User: The target is a MarR-type helix-turn-helix protein, from a family of DNA-binding regulators. Where does this 93-residue minibinder sit on it?

Target: MTPTEGPSPERSDTGHGPQPAAEARAAGEAGATGAATEGSDPGGGRRDDTVAAVVRQWQTVRPGLDTGPMEIIGRINRCAALLQQAEDAPLRRAGLSRPEFDLLGALRRTGHELTPGELARETFSSGAAVTKRLKQLTERGLVERRGDTRDRRVVHLRLTDAGRDLVDGILPVQLAYETTVLSGLDGSEQGELASLLGELLSQLEGRLGVPRT

Starting binder: SQLEKWKAKLKELSEELLDLLEDPDADEDDIDDAMAELSQYLWDVWENVDDDEEEFIEEAWNLFEFIQNNDSEAEYDELIKRLKSFIKYLENN

Backbone model:
Amino acid sequence: MTPTEGPSPERSDTGHGPQPAAEARAAGEAGATGAATEGSDPGGGRRDDTVAAVVRQWQTVRPGLDTGPMEIIGRINRCAALLQQAEDAPLRRAGLSRPEFDLLGALRRTGHELTPGELARETFSSGAAVTKRLKQLTERGLVERRGDTRDRRVVHLRLTDAGRDLVDGILPVQLAYETTVLSGLDGSEQGELASLLGELLSQLEGRLGVPRT
Amino acid sequence: SQLEKWKAKLKELSEELLDLLEDPDADEDDIDDAMAELSQYLWDVWENVDDDEEEFIEEAWNLFEFIQNNDSEAEYDELIKRLKSFIKYLENN
């Protein structure tokens, strides 16, 4: 499992299939063609978003294809991509990549020092990915190592004050934005969405062996 | 090259630890010291190696992580196996 930004950049899964960004643009073009006749559409409760347009395009080209999964998985992927695009600006201003921010977040939320192996596991990262990101964070003074006083084999990693301040400055801004994005759903709808996504995630983690190798 | 110097030292430290682990009369303090020296040197190499050395980084990481997380004599047989594998990797690369 790579420590980089996960499946959000699935921009070309098959080169033709459900790429979040590419499908969004294609769906917008197709949607404009198909959705122009509002008066002739008695089915009025359906969402007319970029994923709906992609589904309609596939139904036209392959009428017998079961595109039902695209309605769920396509929207998950598209939402993730849009949220990451919106949240990248604060990270860029801080000079951070998302995987670097994830490492800092792991150290912040666990509330104690981590070994490099624990950090890799917390962030679902390979050794090479942890090595690269940790070197950069250490060079910037955001993370520091400490030798274990009882066991000279062991190295501990912790946030510096600067690293803590950086996470504490960015995270509330991200959560405030996410609260605004979710405000179009009422509390019951948010709870139901969280429950359904949690069940899906649990199934995927069990099937794929996440969070461990 | 600096990489070749690192690999040579890692091989030396790995062989020293391996010799101690395979010696039934070895002092546990000497084993602990050799483990610590190898672990600290792996860390130092890890901090300085070029990111492009991906296979070397992963091989070194796997040994380092095992040493970090396994501090019991019950794990010495597995450590011996891993040291032998790492030494062979260094000889061939």
């Amino acid at each position: 499992m790579t420590p980089t930004e996960g499946p959000s950049p699935e921009r070309s899964d098959t080169g033709h299939g459900p790429q979040p960004a590419a499908e969004a643009r294609a769906a917008g073009e197709a949607g404009a063609t198909g959705a122009a006749t509002e008066g002739s559409d008695p089915g009025g409760g359906r969402r007319d978003d970029t994923v709906a347009a992609v589904v309609r395009q596939w139904q036209t080209v392959r009428p017998g294809l079961d595109t039902g999964p695209m309605e769920i998985i396509g929207r998950i992927n598209r939402c993730a991509a849009l949220l990451q695009q919106a949240e990248d600006a604060p990270l860029r201003r801080a000079g951070l990549s998302r995987p670097e921010f994830d490492l800092l977040g792991a150290l912040r939320r666990t509330g104690h020092e981590l070994t490099p192996g624990e950090l890799a596991r917390e962030t679902f990262s390979s050794g090479a990915a942890v090595t690269k990101r940790l070197k950069q964070l250490t060079e910037r003074g955001l993370v520091e190592r400490r030798g274990d006083t009882r066991d000279r084999r062991v190295v501990h990693l912790r946030l510096t004050d600067a690293g803590r301040d950086l996470v504490d400055g960015i995270l509330p801004v991200q959560l405030a934005y996410e609260t605004t994005v979710l405000s179009g759903l009422d509390g019951s709808e948010q709870g139901e969405l969280a429950s359904l996504l949690g069940e899906l995630l649990s199934q995927l983690e069990g099937r794929l062996g996440v969070p461990r190798t | 090259s600096q990489l070749e110097k690192w690999k040579a030292k890692l091989k030396e430290l790995s062989e020293e630890l391996l010799d101690l682990l395979e010696d039934p009369d070895a002092d546990e303090d000497d084993i602990d010291d050799a483990m610590a020296e190898l672990s600290q040197y792996l860390w130092d190499v890890w901090e300085n190696v070029d990111d492009d050395e991906e296979e070397f980084i992963e091989e070194a990481w796997n040994l380092f992580e095992f040493i970090q997380n396994n501090d019991s004599e019950a794990e010495y047989d597995e450590l011996i196996k891993r040291l032998k594998s790492f030494i062979k990797y260094l000889e061939n690369n």

Model: All structures and outcomes here are computed predictions, with no binding measured. The binder's second and third helices cover a site combining nonpolar target residues, including Pro116, Val155 and Leu157, with positively charged Arg121, Lys135, Arg145, Arg152 and Arg153.

User: In the binder's second helix, Gln40 hydrogen-bonds to the backbone of target Arg152. Does predicted binding drop with Gln40Lys?

Model: No, it holds steady. Lysine finds no lasting partner, suggesting that this hydrogen bond contributes little. The starting design stays.

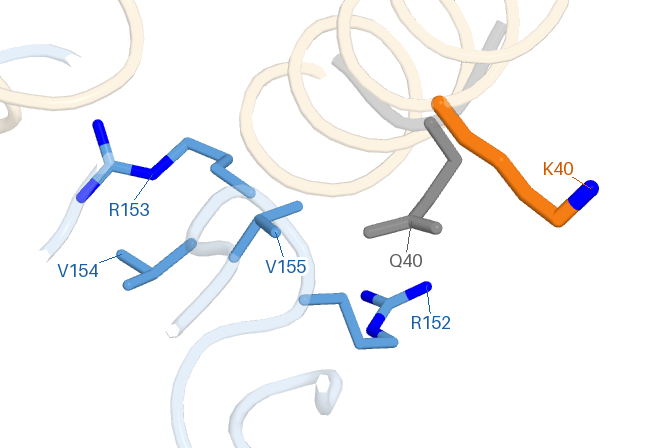
Gln40Lys, with the old side chain gray, the new one orange, and target Arg152, Arg153, Val154 and Val155 blue. The close-ups each come from a single predicted structure, whose polar contacts are dashed; a bond that most other predictions lack is treated as absent in the text.

User: On the same helix, Glu47 forms a salt bridge with target Arg145. How does Glu47Asn affect the computed favourability of binding?

Model: It goes down, so the substitution is not kept. The mutant has no reliable placement, but short, polar asparagine probably gives up the bridge without offering anything in exchange.

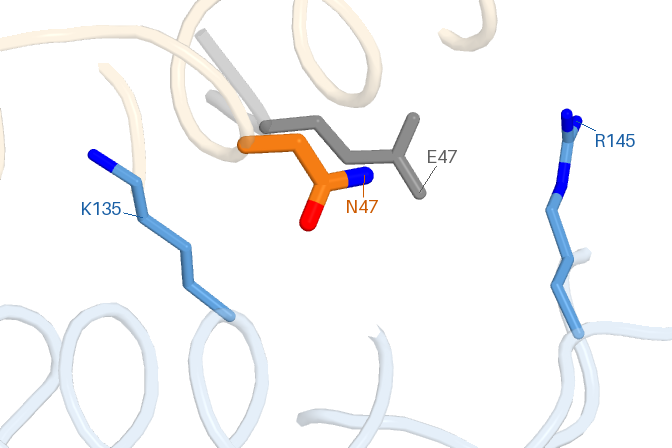
Glu47Asn beside target Lys135 and Arg145.

User: Will Glu47Arg, replacing that same bridging glutamate, let the binder engage more strongly?

Model: No, it is predicted to bind far less strongly. Its contacts are uncertain, but a positive charge near target Arg145 and Lys135 is likely to be repelled. Glutamate stays.

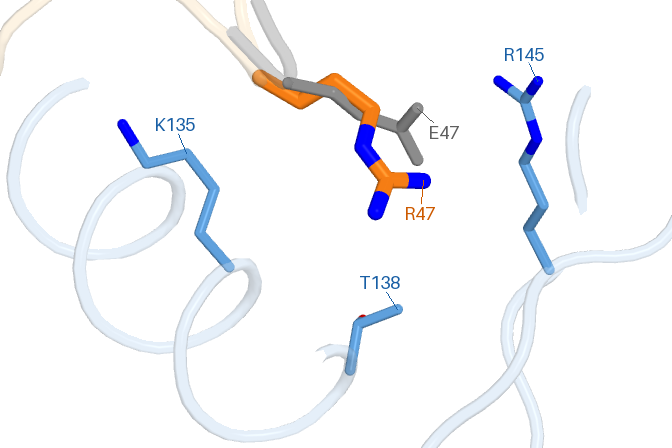
Glu47Arg laid onto the earlier design's pose, with target Lys135, Thr138 and Arg145.

User: In the binder's third helix, Glu58 rests against target Ala128 and hydrogen-bonds to its backbone. Is Glu58Tyr bad news for binding?

Model: Yes, the prediction is worse, so it is set aside. No clear binding arrangement emerges; a bulky ring may be unable to reproduce the carboxylate's backbone contact.

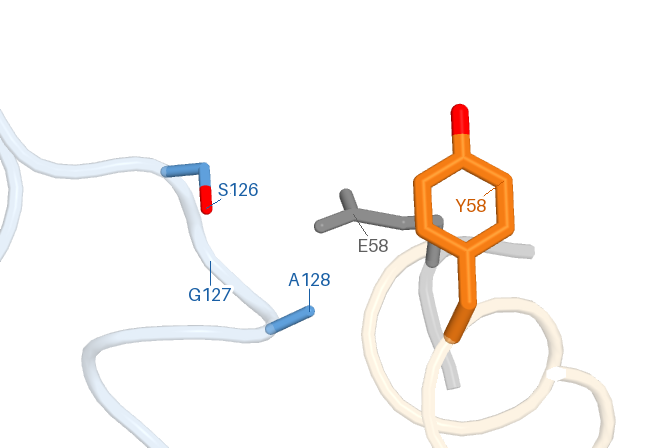
Glu58Tyr with target Ser126, Gly127 and Ala128.

User: Binder Asn69, ending the third helix, only grazes target Arg121. What affinity change is expected for Asn69Gln?

Model: None to speak of. The longer amide also just brushes that arginine, so the position seems peripheral. Asparagine stays.

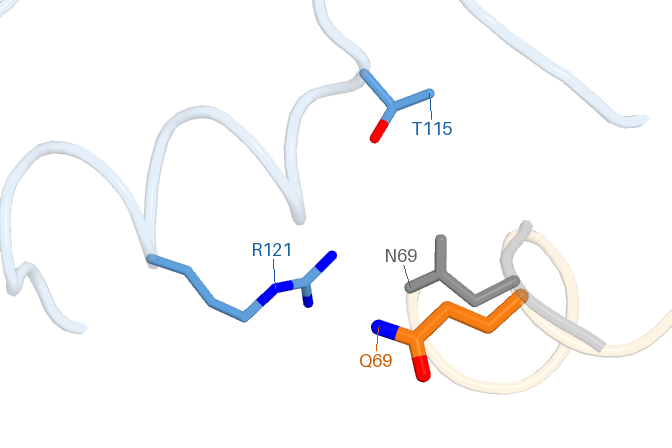
Asn69Gln near target Thr115 and Arg121.

User: Binder Ser39, in the second helix, lies against target Arg153 and hydrogen-bonds to its backbone. Does Ser39Trp improve on the best design so far?

Model: No, predicted binding declines, and serine stays. The mutant's placement is uncertain, but the large ring probably crowds that target loop and forfeits the hydroxyl's hydrogen bond.

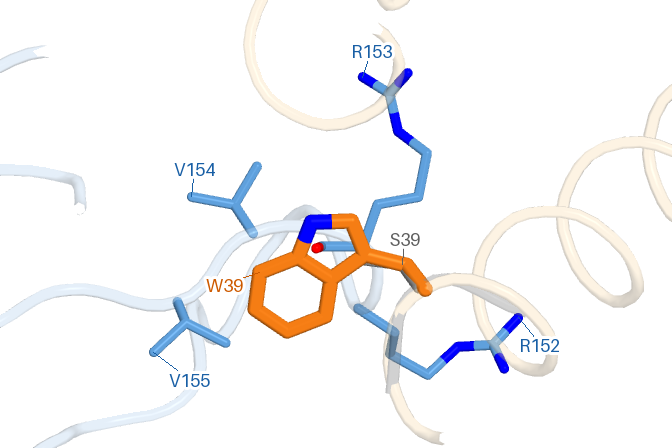
Ser39Trp laid onto the earlier design's pose, with target Arg152, Arg153, Val154 and Val155.

User: Binder Val49, in the loop between the second and third helices, hydrogen-bonds through its backbone to target Lys135. Does predicted binding drop with Val49Glu?

Model: No, it holds steady, and the substitution is not kept. The backbone bond survives. Target Lys135 switches its salt bridge from binder Asp51 to Asp50, and Asp51 leaves target Lys132. Binder Glu58 and Trp61 gain contacts with target Ser126 and Thr131, respectively. These shifts may cancel out.

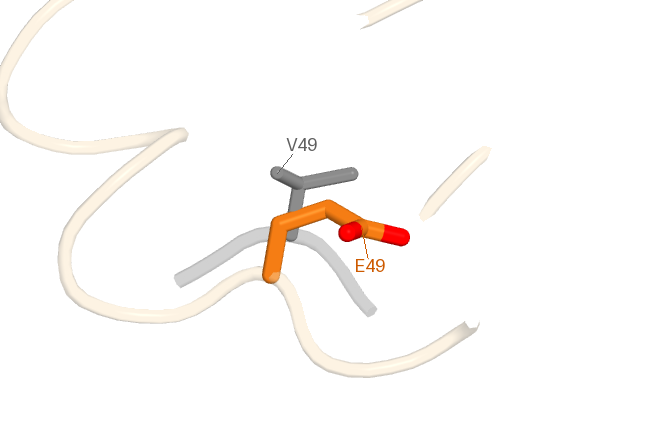
Val49Glu, with no target residue close enough to be drawn.

User: Binder Trp46 lies against target Thr131, while binder Trp61 covers target Pro116, Gly117, Ala120, Gly127 and Val130. How do Trp46Val and Trp61Asn together affect the computed favourability of binding?

Model: It goes down, and the mutant cannot be placed with confidence. Putting a small polar residue on a nonpolar patch is a plausible cause, though the two effects cannot be separated. The start remains the best design so far.

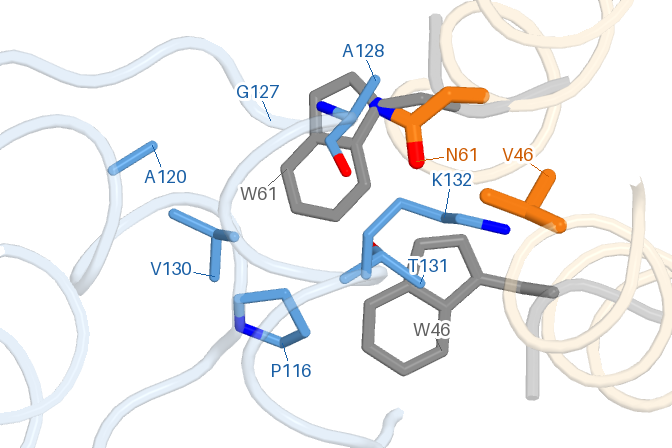
Trp46Val and Trp61Asn with target Pro116, Ala120, Val130 and Thr131.

User: Binder Glu47 and, on the third helix, Glu65 form salt bridges with target Arg145 and Arg121, respectively. Will Glu47Met with Glu65Asp let the binder engage more strongly?

Model: Yes, it is predicted to engage more strongly, and both are carried forward. Binder Met47 trades the salt bridge for packing against target Lys135, binder Asp65 keeps the bridge to target Arg121, and binder Phe64 gains contact with target Val155. Methionine may suit the lysine's hydrocarbon stem, but neither substitution can take sole credit.

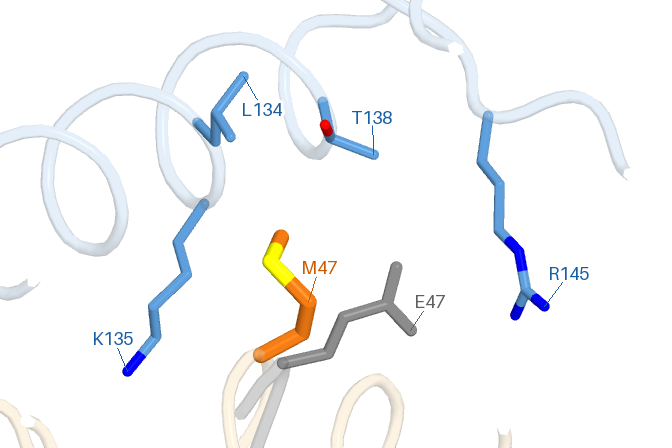
Glu47Met with target Leu134, Lys135, Thr138 and Arg145.

User: Binder Asp51, in the loop, touches target Lys132 and pairs with Lys135, while binder Ile67, in the third helix, meets target Arg153 through packing and a backbone hydrogen bond. Is Asp51Gln with Ile67Ala bad news for binding?

Model: No, it is neither good nor bad in the prediction, so the pair is not kept. Binder Gln51 loses the salt bridge but bonds to the backbone of target Lys132, and binder Ala67 hardly reaches target Arg153. Binder Trp43 gains target Leu134, while binder Trp46 loses a hydrogen bond to target Thr131. Gains plausibly offset losses.

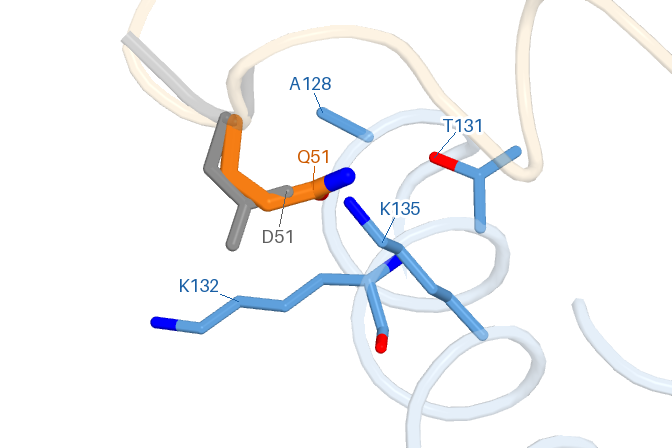
Asp51Gln with target Ala128, Thr131, Lys132 and Lys135.

User: Binder Gln68 hydrogen-bonds to the backbones of target Arg153 and Val155 and lies against Val154; binder Asn69 skims target Arg121. What affinity change is expected for Gln68Phe with Asn69Glu?

Model: A decrease, and the pair is dropped. No dependable pose emerges. Phenylalanine cannot make glutamine's side-chain hydrogen bonds, which may explain it, although Asn69Glu could contribute.

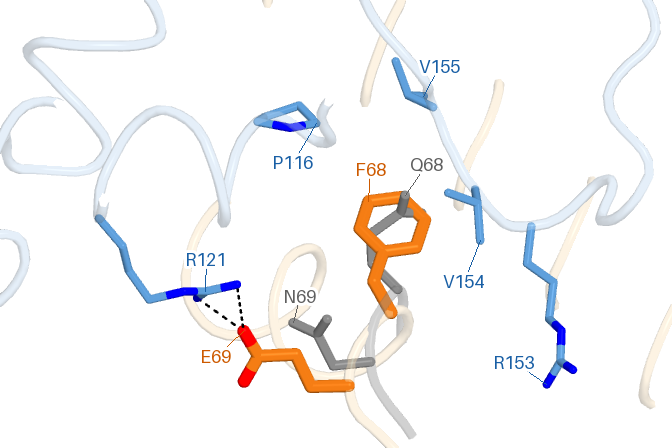
Gln68Phe and Asn69Glu with target Arg121, Arg153, Val154 and Val155.

User: Binder Trp61, in the third helix, now covers target Pro116, Gly117, Ala120 and Gly127. Does Trp61Phe improve on the best design so far?

Model: Yes, modelled binding improves, and the substitution is carried forward. Phenylalanine keeps those contacts, and binder Glu54 settles against target Ala128. The smaller ring may fit the patch more comfortably while remaining nonpolar.

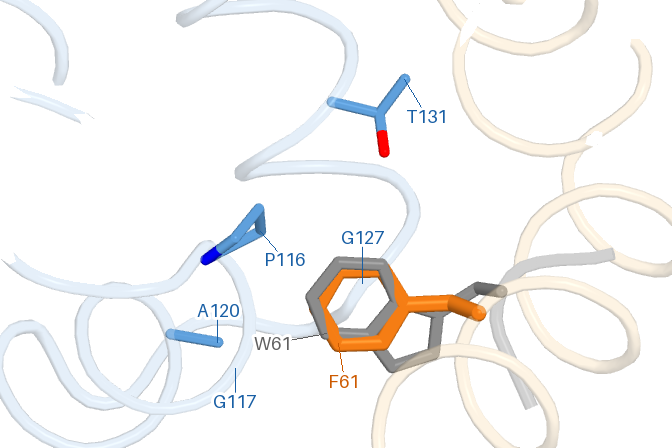
Trp61Phe with target Pro116, Gly117, Ala120 and Gly127.

User: Does binding drop with Glu54Val, replacing that binder glutamate against target Ala128?

Model: No, it is predicted to hold steady. Valine scarcely reaches the alanine, suggesting that this contact matters little. Glutamate stays.

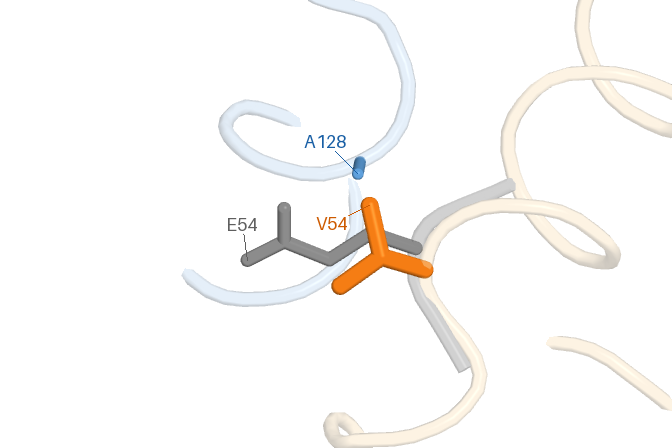
Glu54Val beside target Ala128.

User: Binder Gln40 now hydrogen-bonds to target Arg145 as well as the Arg152 backbone. How does Gln40Ser affect the computed favourability of binding?

Model: It is essentially unaffected. Serine makes no persistent contact, so these bonds again look dispensable. The substitution is not kept.

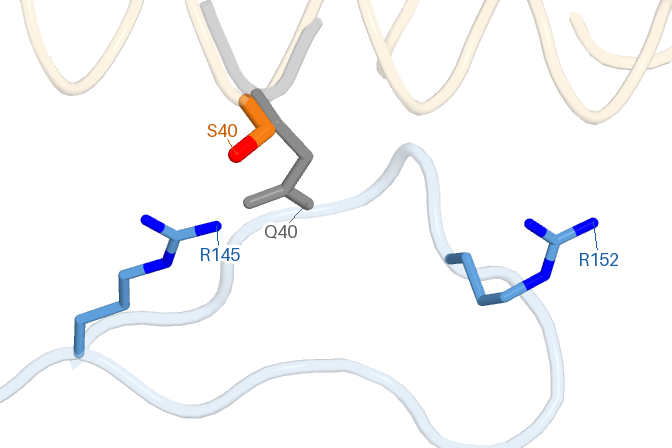
Gln40Ser with target Arg145 and Arg152.

User: Binder Trp46, in the second helix, rests on target Thr131. Will Trp46Leu let the binder engage more strongly?

Model: Yes, more strongly in the prediction, and leucine is kept. It only brushes target Thr131 and Lys135, while binder Phe61 gains target Val130 and binder Glu54 leaves target Ala128. Leucine's own contacts do not explain the gain; less bulk may let its neighbours seat better.

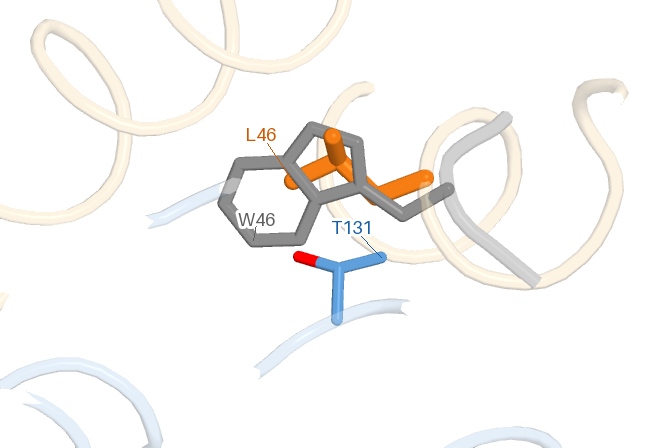
Trp46Leu beside target Thr131.

User: Which design is best overall, and what does this target want from a binder?

Model: The best carries Trp46Leu, Glu47Met, Trp61Phe and Glu65Asp. It is predicted to bind far better than the start, with a confidently modelled interface.

Final binder: SQLEKWKAKLKELSEELLDLLEDPDADEDDIDDAMAELSQYLWDVLMNVDDDEEEFIEEAFNLFDFIQNNDSEAEYDELIKRLKSFIKYLENN

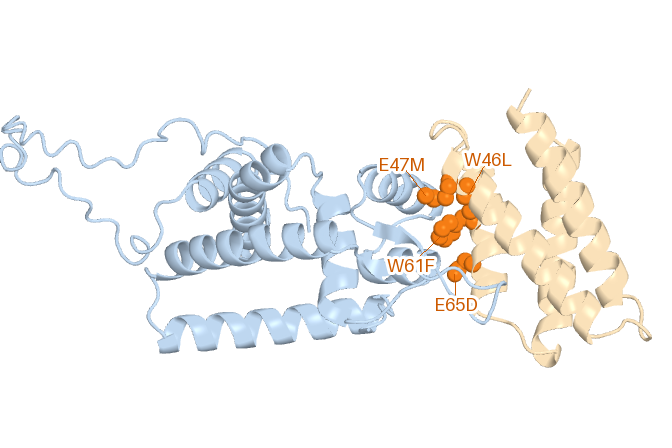
The final complex, with the target pale blue, the binder pale orange and side chains that differ from the start as orange spheres.

The predictions favour a nonpolar centre, with binder Trp43, Phe61 and Phe64 around target Pro116. Bigger is not always better: phenylalanine beats tryptophan at binder position 61, as leucine does at 46. Around that centre, they favour binder Ser39, Glu58 and Gln68 bonding to the target's backbone, and the pairing of Met47 against target Lys135 and Thr138 with Asp65 facing target Arg121.

Binder positions 40, 49, 54 and 69 tolerate the single substitutions tried. The predictions disfavour asparagine and especially arginine at 47, bulky rings at 39 and 58, and the pairs Trp46Val with Trp61Asn and Gln68Phe with Asn69Glu.